# Fitting a Helix and a Strand to a VOC-Family Protein

The target is a VOC (vicinal oxygen chelate) family protein from Hyphomicrobiales; the sequence used may be a single domain of it. The binder is a minibinder of 94 residues. All structures, and all verdicts for or against a change, are computed rather than measured, so whether any design really binds is unknown.

Target sequence: MPLASGCQHVALVTEDLDRLIAFYERIFDADTLWVLDEGQARHAFLDLGGGFCLHPFEFAGGSPQAAGQPAFFERGHLDHISIAVANRQTFDLVRQRLVEAGACDGTITDWGMLEQVNFRDPDGMDAEVSLPKDGEPRRFEERSMSA

Starting binder sequence: GFVISYHQMSRIARAFLPRLRAQARRAGYSPDDPATRRLEDESMTIPDPRGRPVRVIARSEVLAEDGRLIYRTRLEFFQGRRLVHEGTPTLYPA

Predicted structure:
Amino acid sequence: MPLASGCQHVALVTEDLDRLIAFYERIFDADTLWVLDEGQARHAFLDLGGGFCLHPFEFAGGSPQAAGQPAFFERGHLDHISIAVANRQTFDLVRQRLVEAGACDGTITDWGMLEQVNFRDPDGMDAEVSLPKDGEPRRFEERSMSA
Amino acid sequence: GFVISYHQMSRIARAFLPRLRAQARRAGYSPDDPATRRLEDESMTIPDPRGRPVRVIARSEVLAEDGRLIYRTRLEFFQGRRLVHEGTPTLYPA
């Protein structure tokens, strides 16, 4: 039996903490548990549900960000995060809110066992909202393809 | 061998989507017609993790579903003449 109980949080760097908080509150009904100002950084802890949290930091003096979408296979940071929702009604609601916020074009990519909508958050982080259809994300990838 | 996530393949598929929609528009395809129709192949090049070229060919069909056009796209990834990866998403544009 696996020993981990889940992903407790993902830490982010943002140029505008209030903007980032407002985005996740608007899109996912995230619950902001706290906001702290520690001089060199402001940071917060957001509960998105299901035990998954975000821990964004805004550093005094700013922080560098790559222009545009990352190149394929660029390393040094996370490639993306996938935020699962429990049902189609929630998936459609989140999708609608993402489109309204200008974070994606709303295109669903259906891989059979998983539907997803890719988006960029206000700091340009690549992410997706996903609706698993078989509940086993690790089983949807086919390893026998001709590679 | 070459591997790529569903997230990154979704980026690629969405990059093809405007060209696929333009093909369907030029051909006058209607969501009222249930026939599946093949589109012309599209391609692009991406680097692999070592910077080597990977040619991606999108072999697509357009279908009518619930009053809209949707796109089933087989993405084939080649290094030289060798097929190194593939995936077949169905795209539901907004």

The target's site is built mainly from strands, with loops around them. It mixes aromatic residues (Phe72, Phe73, Trp111), acidic ones (Asp79, Asp105, Asp126, Glu128) and small polar ones (Thr107, Thr109). The binder meets it chiefly with helix 1 and strand 5. Each step below is compared with the current lead, the best design so far.

## Helix 1 between Asp79 and Thr109

The first step is Gln8Arg/Ser10Ala. In the starting design, binder Gln8 lies against target Phe72 and Asp79 and hydrogen-bonds to Asp79. Ser10 touches Thr109 and hydrogen-bonds to Trp111 and Gln116.

The pair is favored by the calculation and becomes the current lead. Arg8 now forms a salt bridge with Asp79, while Ala10 keeps only the Thr109 contact. Binder Arg11 also gains a salt bridge with Asp126. Added positive charge facing acidic residues probably helps, though the two changes are not separated.

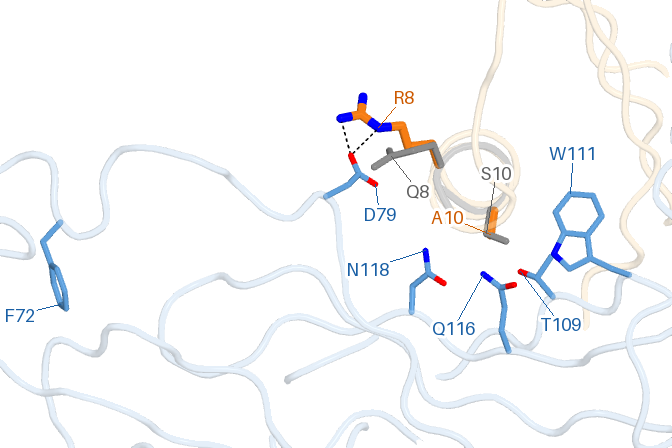
Gln8Arg and Ser10Ala near target Phe72, Asp79, Thr109 and Trp111, with the old side chains gray, the new ones orange and the target's residues blue. These views use one predicted model apiece and draw its polar contacts as dashes; the text counts only contacts that most of the models share.

## Around Trp111

The next step is Tyr6Trp/Glu86Arg. Tyr6, on helix 1, rests against target Trp111, Met113 and Arg143; Glu86, on strand 4, makes only marginal contact with Arg143 and Ser144.

The calculation is indifferent, and the lead stays. Trp6 keeps Trp111 and adds Leu114 and Phe140, while Arg86 remains marginal. One aromatic side chain seems able to stand in for another here.

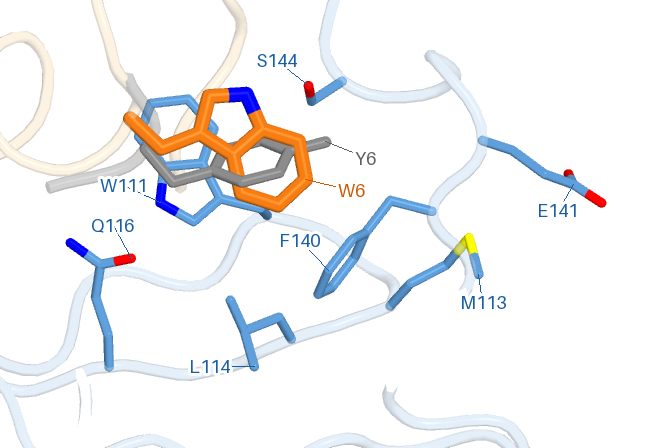
Tyr6Trp beside target Trp111, Leu114 and Phe140.

Pro89Leu comes next, alone. Pro89 sits in the loop before strand 5, against target Thr109 and Trp111.

This change is disfavored by the calculation. Leu89 touches the same two residues, but neighboring Leu91 loses its contacts with Thr107 and Thr109. The cost may therefore lie in the disturbed neighbor rather than at position 89 itself.

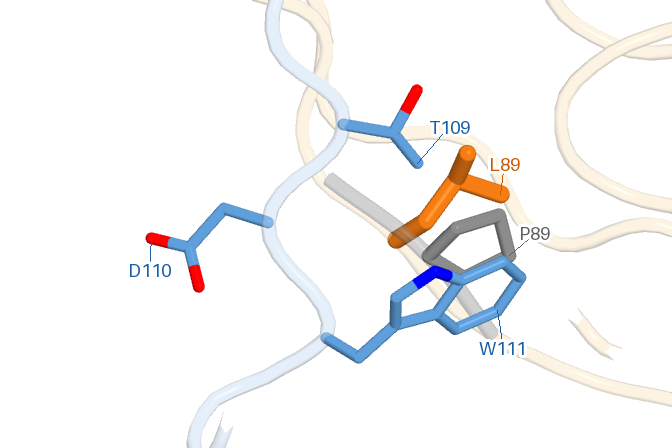
Pro89Leu beside target Thr109 and Trp111.

Tyr6His/Arg8Leu returns to helix 1. Tyr6 holds the Trp111 contacts already described, and Arg8 holds the salt bridge with Asp79.

The pair is disfavored, so the lead is unchanged. His6 still reaches Trp111 and Phe140, but Leu8 turns to Phe72 and Phe73 and leaves Asp79 without its charged partner. That lost charge pairing is a likely cause, although His6 may contribute.

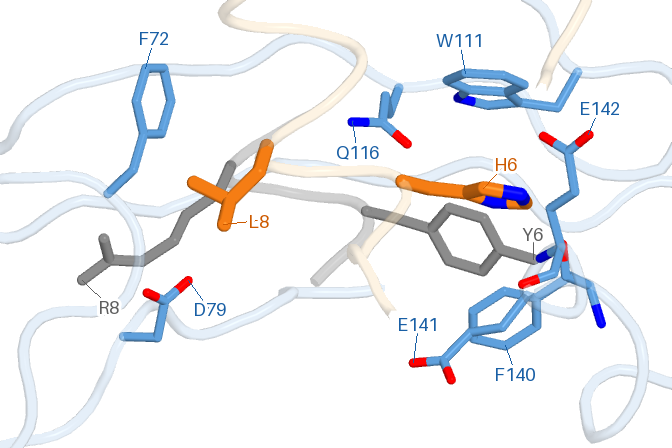
Tyr6His and Arg8Leu near target Trp111, Phe140, Phe72 and Asp79.

## Strand 5 and the middle of helix 1

Arg74Ile/Tyr92Ala changes two strands. Arg74 has no steady contact with the target. Tyr92 pairs with target Ile108 through backbone hydrogen bonds, and its side chain lies against Ile108 and Asp110.

The calculation sees no real difference, and the lead stands. Ala92 gives up the side-chain contacts but keeps the backbone pairing, which may be the more important part of this residue's role.

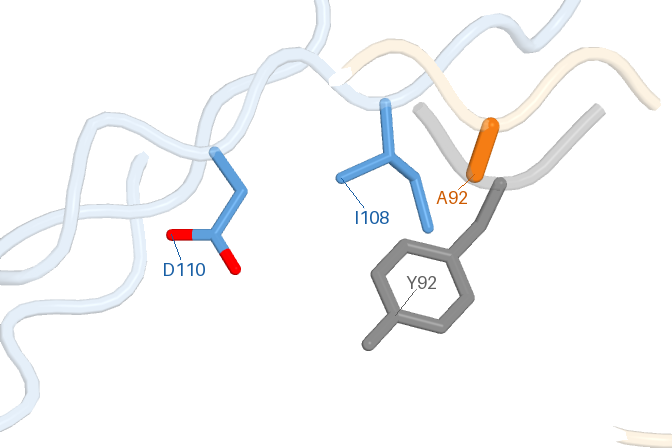
Tyr92Ala beside target Ile108 and Asp110.

Next is Ala10His/Arg14Lys. Ala10 touches target Thr109; Arg14 forms a salt bridge with Asp105 and rests against Thr107.

The pair is disfavored. His10 gains a hydrogen bond to Thr109 and a contact with Asn118, and Lys14 preserves the salt bridge. Elsewhere, however, Arg11 loses its salt bridge with Asp126, and Leu17 and Leu91 both lose Thr107. The bulkier His10 may unsettle the fit around it, but the pairing leaves this open.

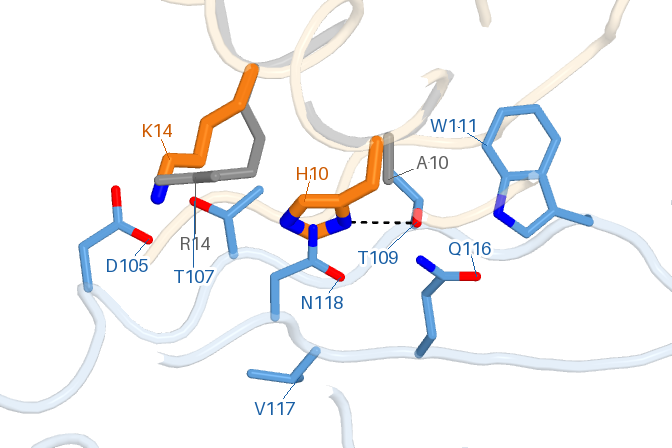
Ala10His and Arg14Lys near target Thr109, Asn118 and Asp105, with the old binder laid onto the new pose.

## The loop before strand 5, strand 4 and His7

Leu83Thr/Pro89Phe revisits the loop. Leu83, on strand 4, only grazes target Ser146, while Pro89 still sits against Thr109 and Trp111.

The calculation disfavors this pair too. Phe89 keeps both of Pro89's contacts, so the local picture does not explain the result. Farther off, Arg14 loses its salt bridge with Asp105 and Leu17 its contact with Thr107.

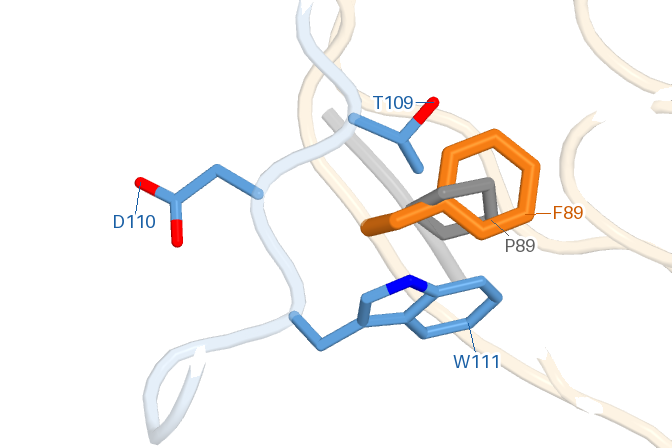
Pro89Phe beside target Thr109 and Trp111.

Glu86Tyr is tried alone on strand 4, where Glu86 has its marginal contact with target Arg143 and Ser144.

The result is neutral. Tyr86 settles against Met145, while Pro89 loses Thr109. The new contact brings no predicted benefit, perhaps because it lies at the margin of the interface.

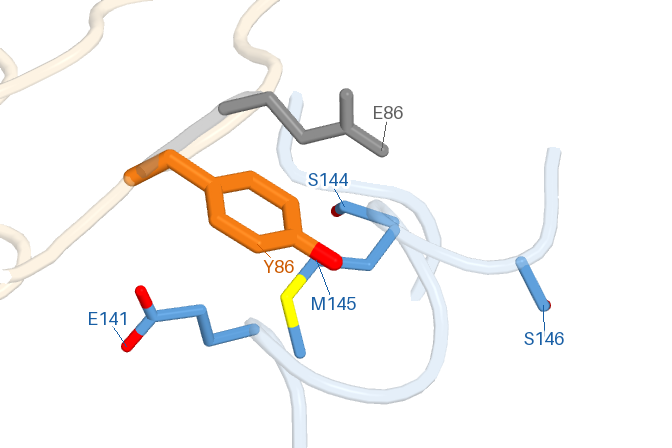
Glu86Tyr near target Ser144, Met145 and Ser146.

His7Val is also a single change. On helix 1, His7 touches target His80, Asn118, Asp126 and Ala127, hydrogen-bonds to Glu128, and makes a backbone hydrogen bond to Asn118.

It is strongly disfavored by the calculation, and the model no longer places Val7 with confidence. Valine's nonpolar side chain cannot replace histidine's hydrogen bond to Glu128, a probable reason for the large loss.

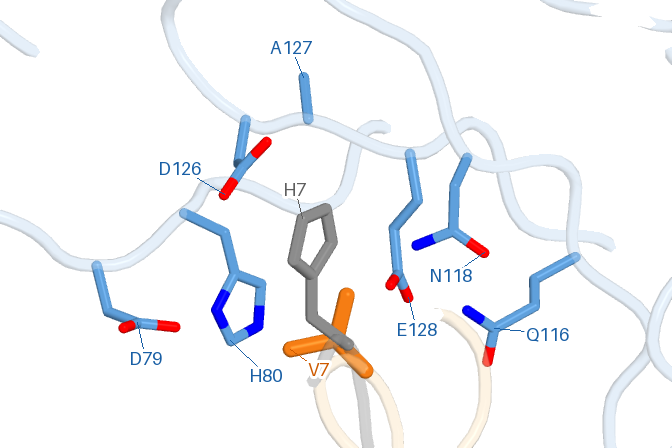
His7Val near target His80, Asn118, Asp126 and Glu128.

## The Thr107–Thr109 face

Leu17His stands alone. Leu17, on helix 1, rests against target Thr107.

The change is disfavored. His17 finds no steady contact, and Pro89 and Leu91 both lose Thr109. A more polar side chain seems a poor substitute for leucine's greasy one here.

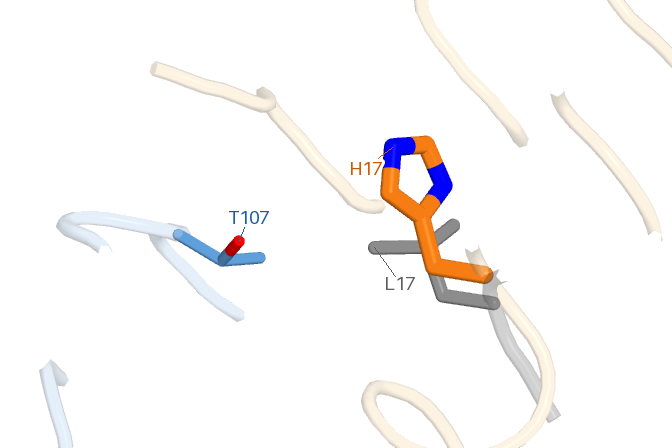
Leu17His beside target Thr107.

Pro89Asp/Leu91Met follows. Pro89 lies against target Thr109 and Trp111, and Leu91, on strand 5, against Thr107 and Thr109.

The pair is strongly disfavored, and neither new residue is placed with confidence. Putting a charge beside Trp111 is a plausible fault, but Leu91Met was never tested separately.

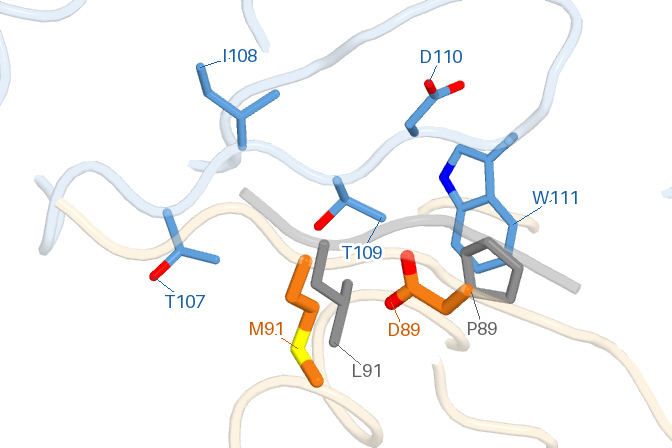
Pro89Asp and Leu91Met near target Thr107, Thr109 and Trp111.

## Helix 1 beside Asp126

Arg11Trp is a single change. In the current lead, Arg11 contacts the target through its salt bridge with Asp126.

The calculation favors it, and it is carried forward. Trp11 gives up that salt bridge but hydrogen-bonds to Asp126 and spreads over Asn118, Phe119 and Arg120. His7 also gains hydrogen bonds to Asn118 and Asp126. The large aromatic surface probably outweighs the lost charge pairing.

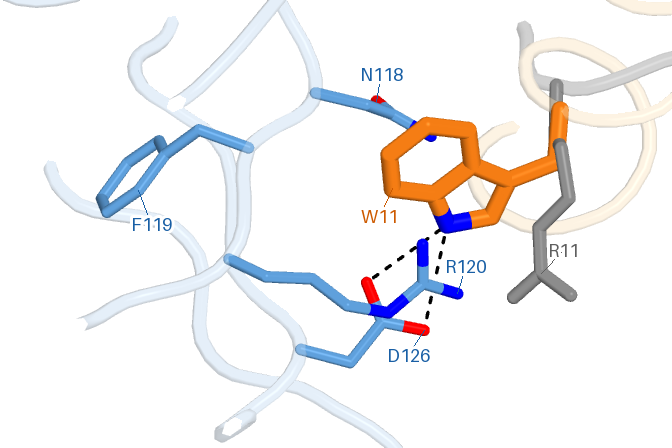
Arg11Trp near target Asn118, Phe119, Arg120 and Asp126.

## The C-terminal tail

Gly87Ala/Ala94Phe builds on that lead. Gly87, on strand 4, only grazes target Trp111; Ala94, the last residue, touches Gly106.

This pair is favored as well and becomes the lead. Ala87 is as marginal as Gly87, while Phe94 reaches Arg95, Gln96 and Val99 as well as Gly106. Tyr92 adds a backbone hydrogen bond to Arg95. The larger aromatic side chain is the likelier source of the gain, though it was not isolated.

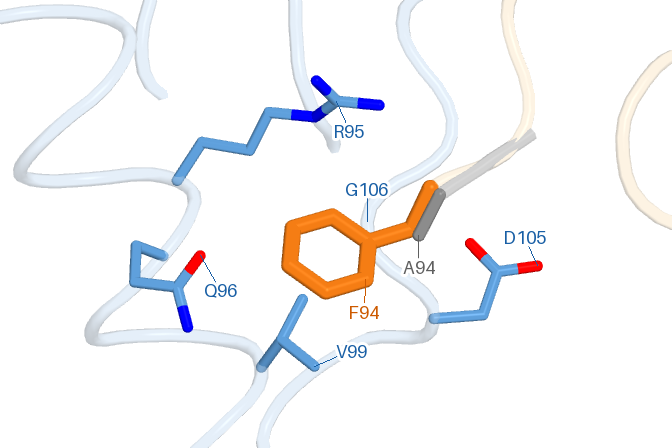
Ala94Phe near target Arg95, Gln96, Val99 and Gly106.

Ala10Leu/Phe94Asn then alters helix and tail together. Ala10 touches target Thr109 and Gln116, and Phe94 has the contacts just described.

The pair is strongly disfavored. Asn94 hydrogen-bonds to Arg95 but keeps only Gly106 of Phe94's packing contacts. Leu10 adds Asn118, yet His7 loses its contacts there, including its backbone hydrogen bond. Less aromatic surface at the tail and more bulk on the helix may both contribute.

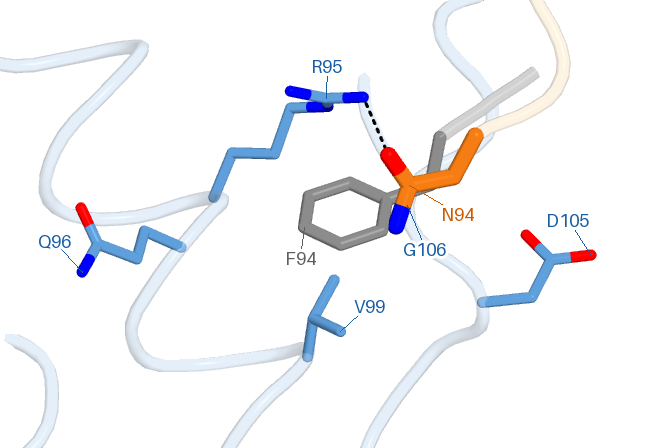
Phe94Asn near target Arg95, Gln96, Val99 and Gly106.

## Position 11 and strand 1

Trp11Arg/Pro47Ile restores the original residue at position 11. Trp11 covers target Asn118, Phe119, Arg120 and Asp126; Pro47, on strand 1, only skims Phe72 and Phe73.

The step is disfavored, so the lead stands. Arg11 swings to Gln69 and Phe72 and hydrogen-bonds to the backbone of Pro70, while Ile47 is as marginal as Pro47. Losing the tryptophan's broad surface is the probable cause, consistent with the earlier gain.

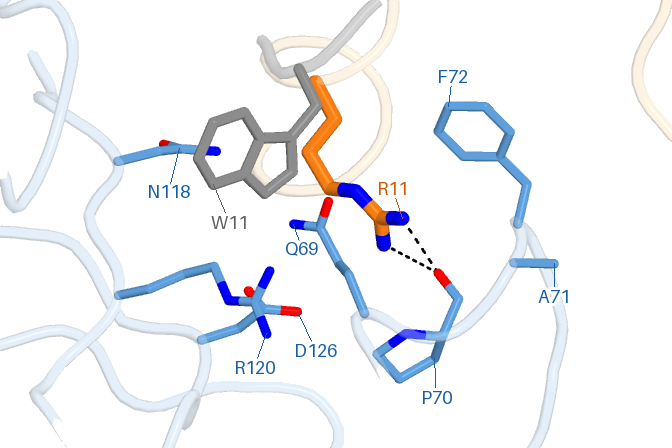
Trp11Arg near target Gln69, Pro70, Phe72, Asn118 and Asp126.

## The complete design

The best design overall carries Gln8Arg, Ser10Ala, Arg11Trp, Gly87Ala and Ala94Phe, and the calculation strongly favors it over the starting binder.

Final binder sequence: GFVISYHRMAWIARAFLPRLRAQARRAGYSPDDPATRRLEDESMTIPDPRGRPVRVIARSEVLAEDGRLIYRTRLEFFQGRRLVHEATPTLYPF

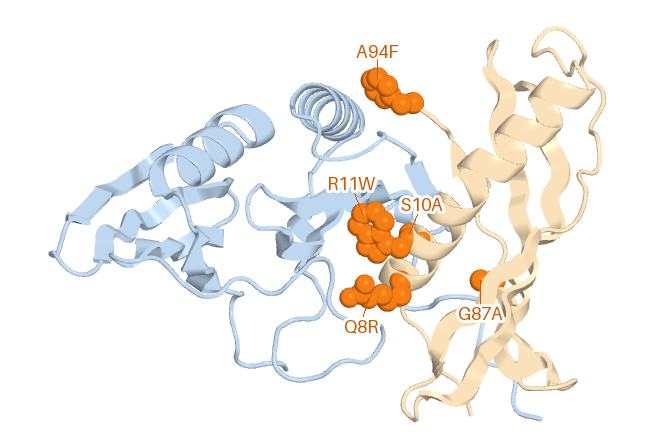
The whole final complex, with the target pale blue, the binder pale orange and the side chains that differ from the start shown as orange spheres.

## What this target wants from a binder

The predictions favor a helix that matches its side chains to a varied surface. Position 7 wants histidine, whose polar contacts valine cannot replace. Position 11 wants a broad aromatic, and tryptophan is the best-supported choice in the set. Position 17 wants a greasy residue against Thr107.

Other lessons are less certain because changes came together. Position 8 appears to want positive charge facing Asp79. Position 10 seems to suit a small residue, since both larger ones appear in disfavored pairs. Position 6 tolerates tyrosine or tryptophan, with histidine in doubt. At the tail, position 94 appears to want a large aromatic rather than a small polar residue.

Proline is the safest choice at position 89: leucine alone is disfavored, and phenylalanine and aspartate fare no better in pairs. On strand 5, the backbone pairing at position 92 seems to matter more than its side chain. Position 86 offers little either way. Above all, the predictions warn against judging a change by its new contacts alone, because several disfavored changes keep or gain contacts locally while neighbors lose theirs.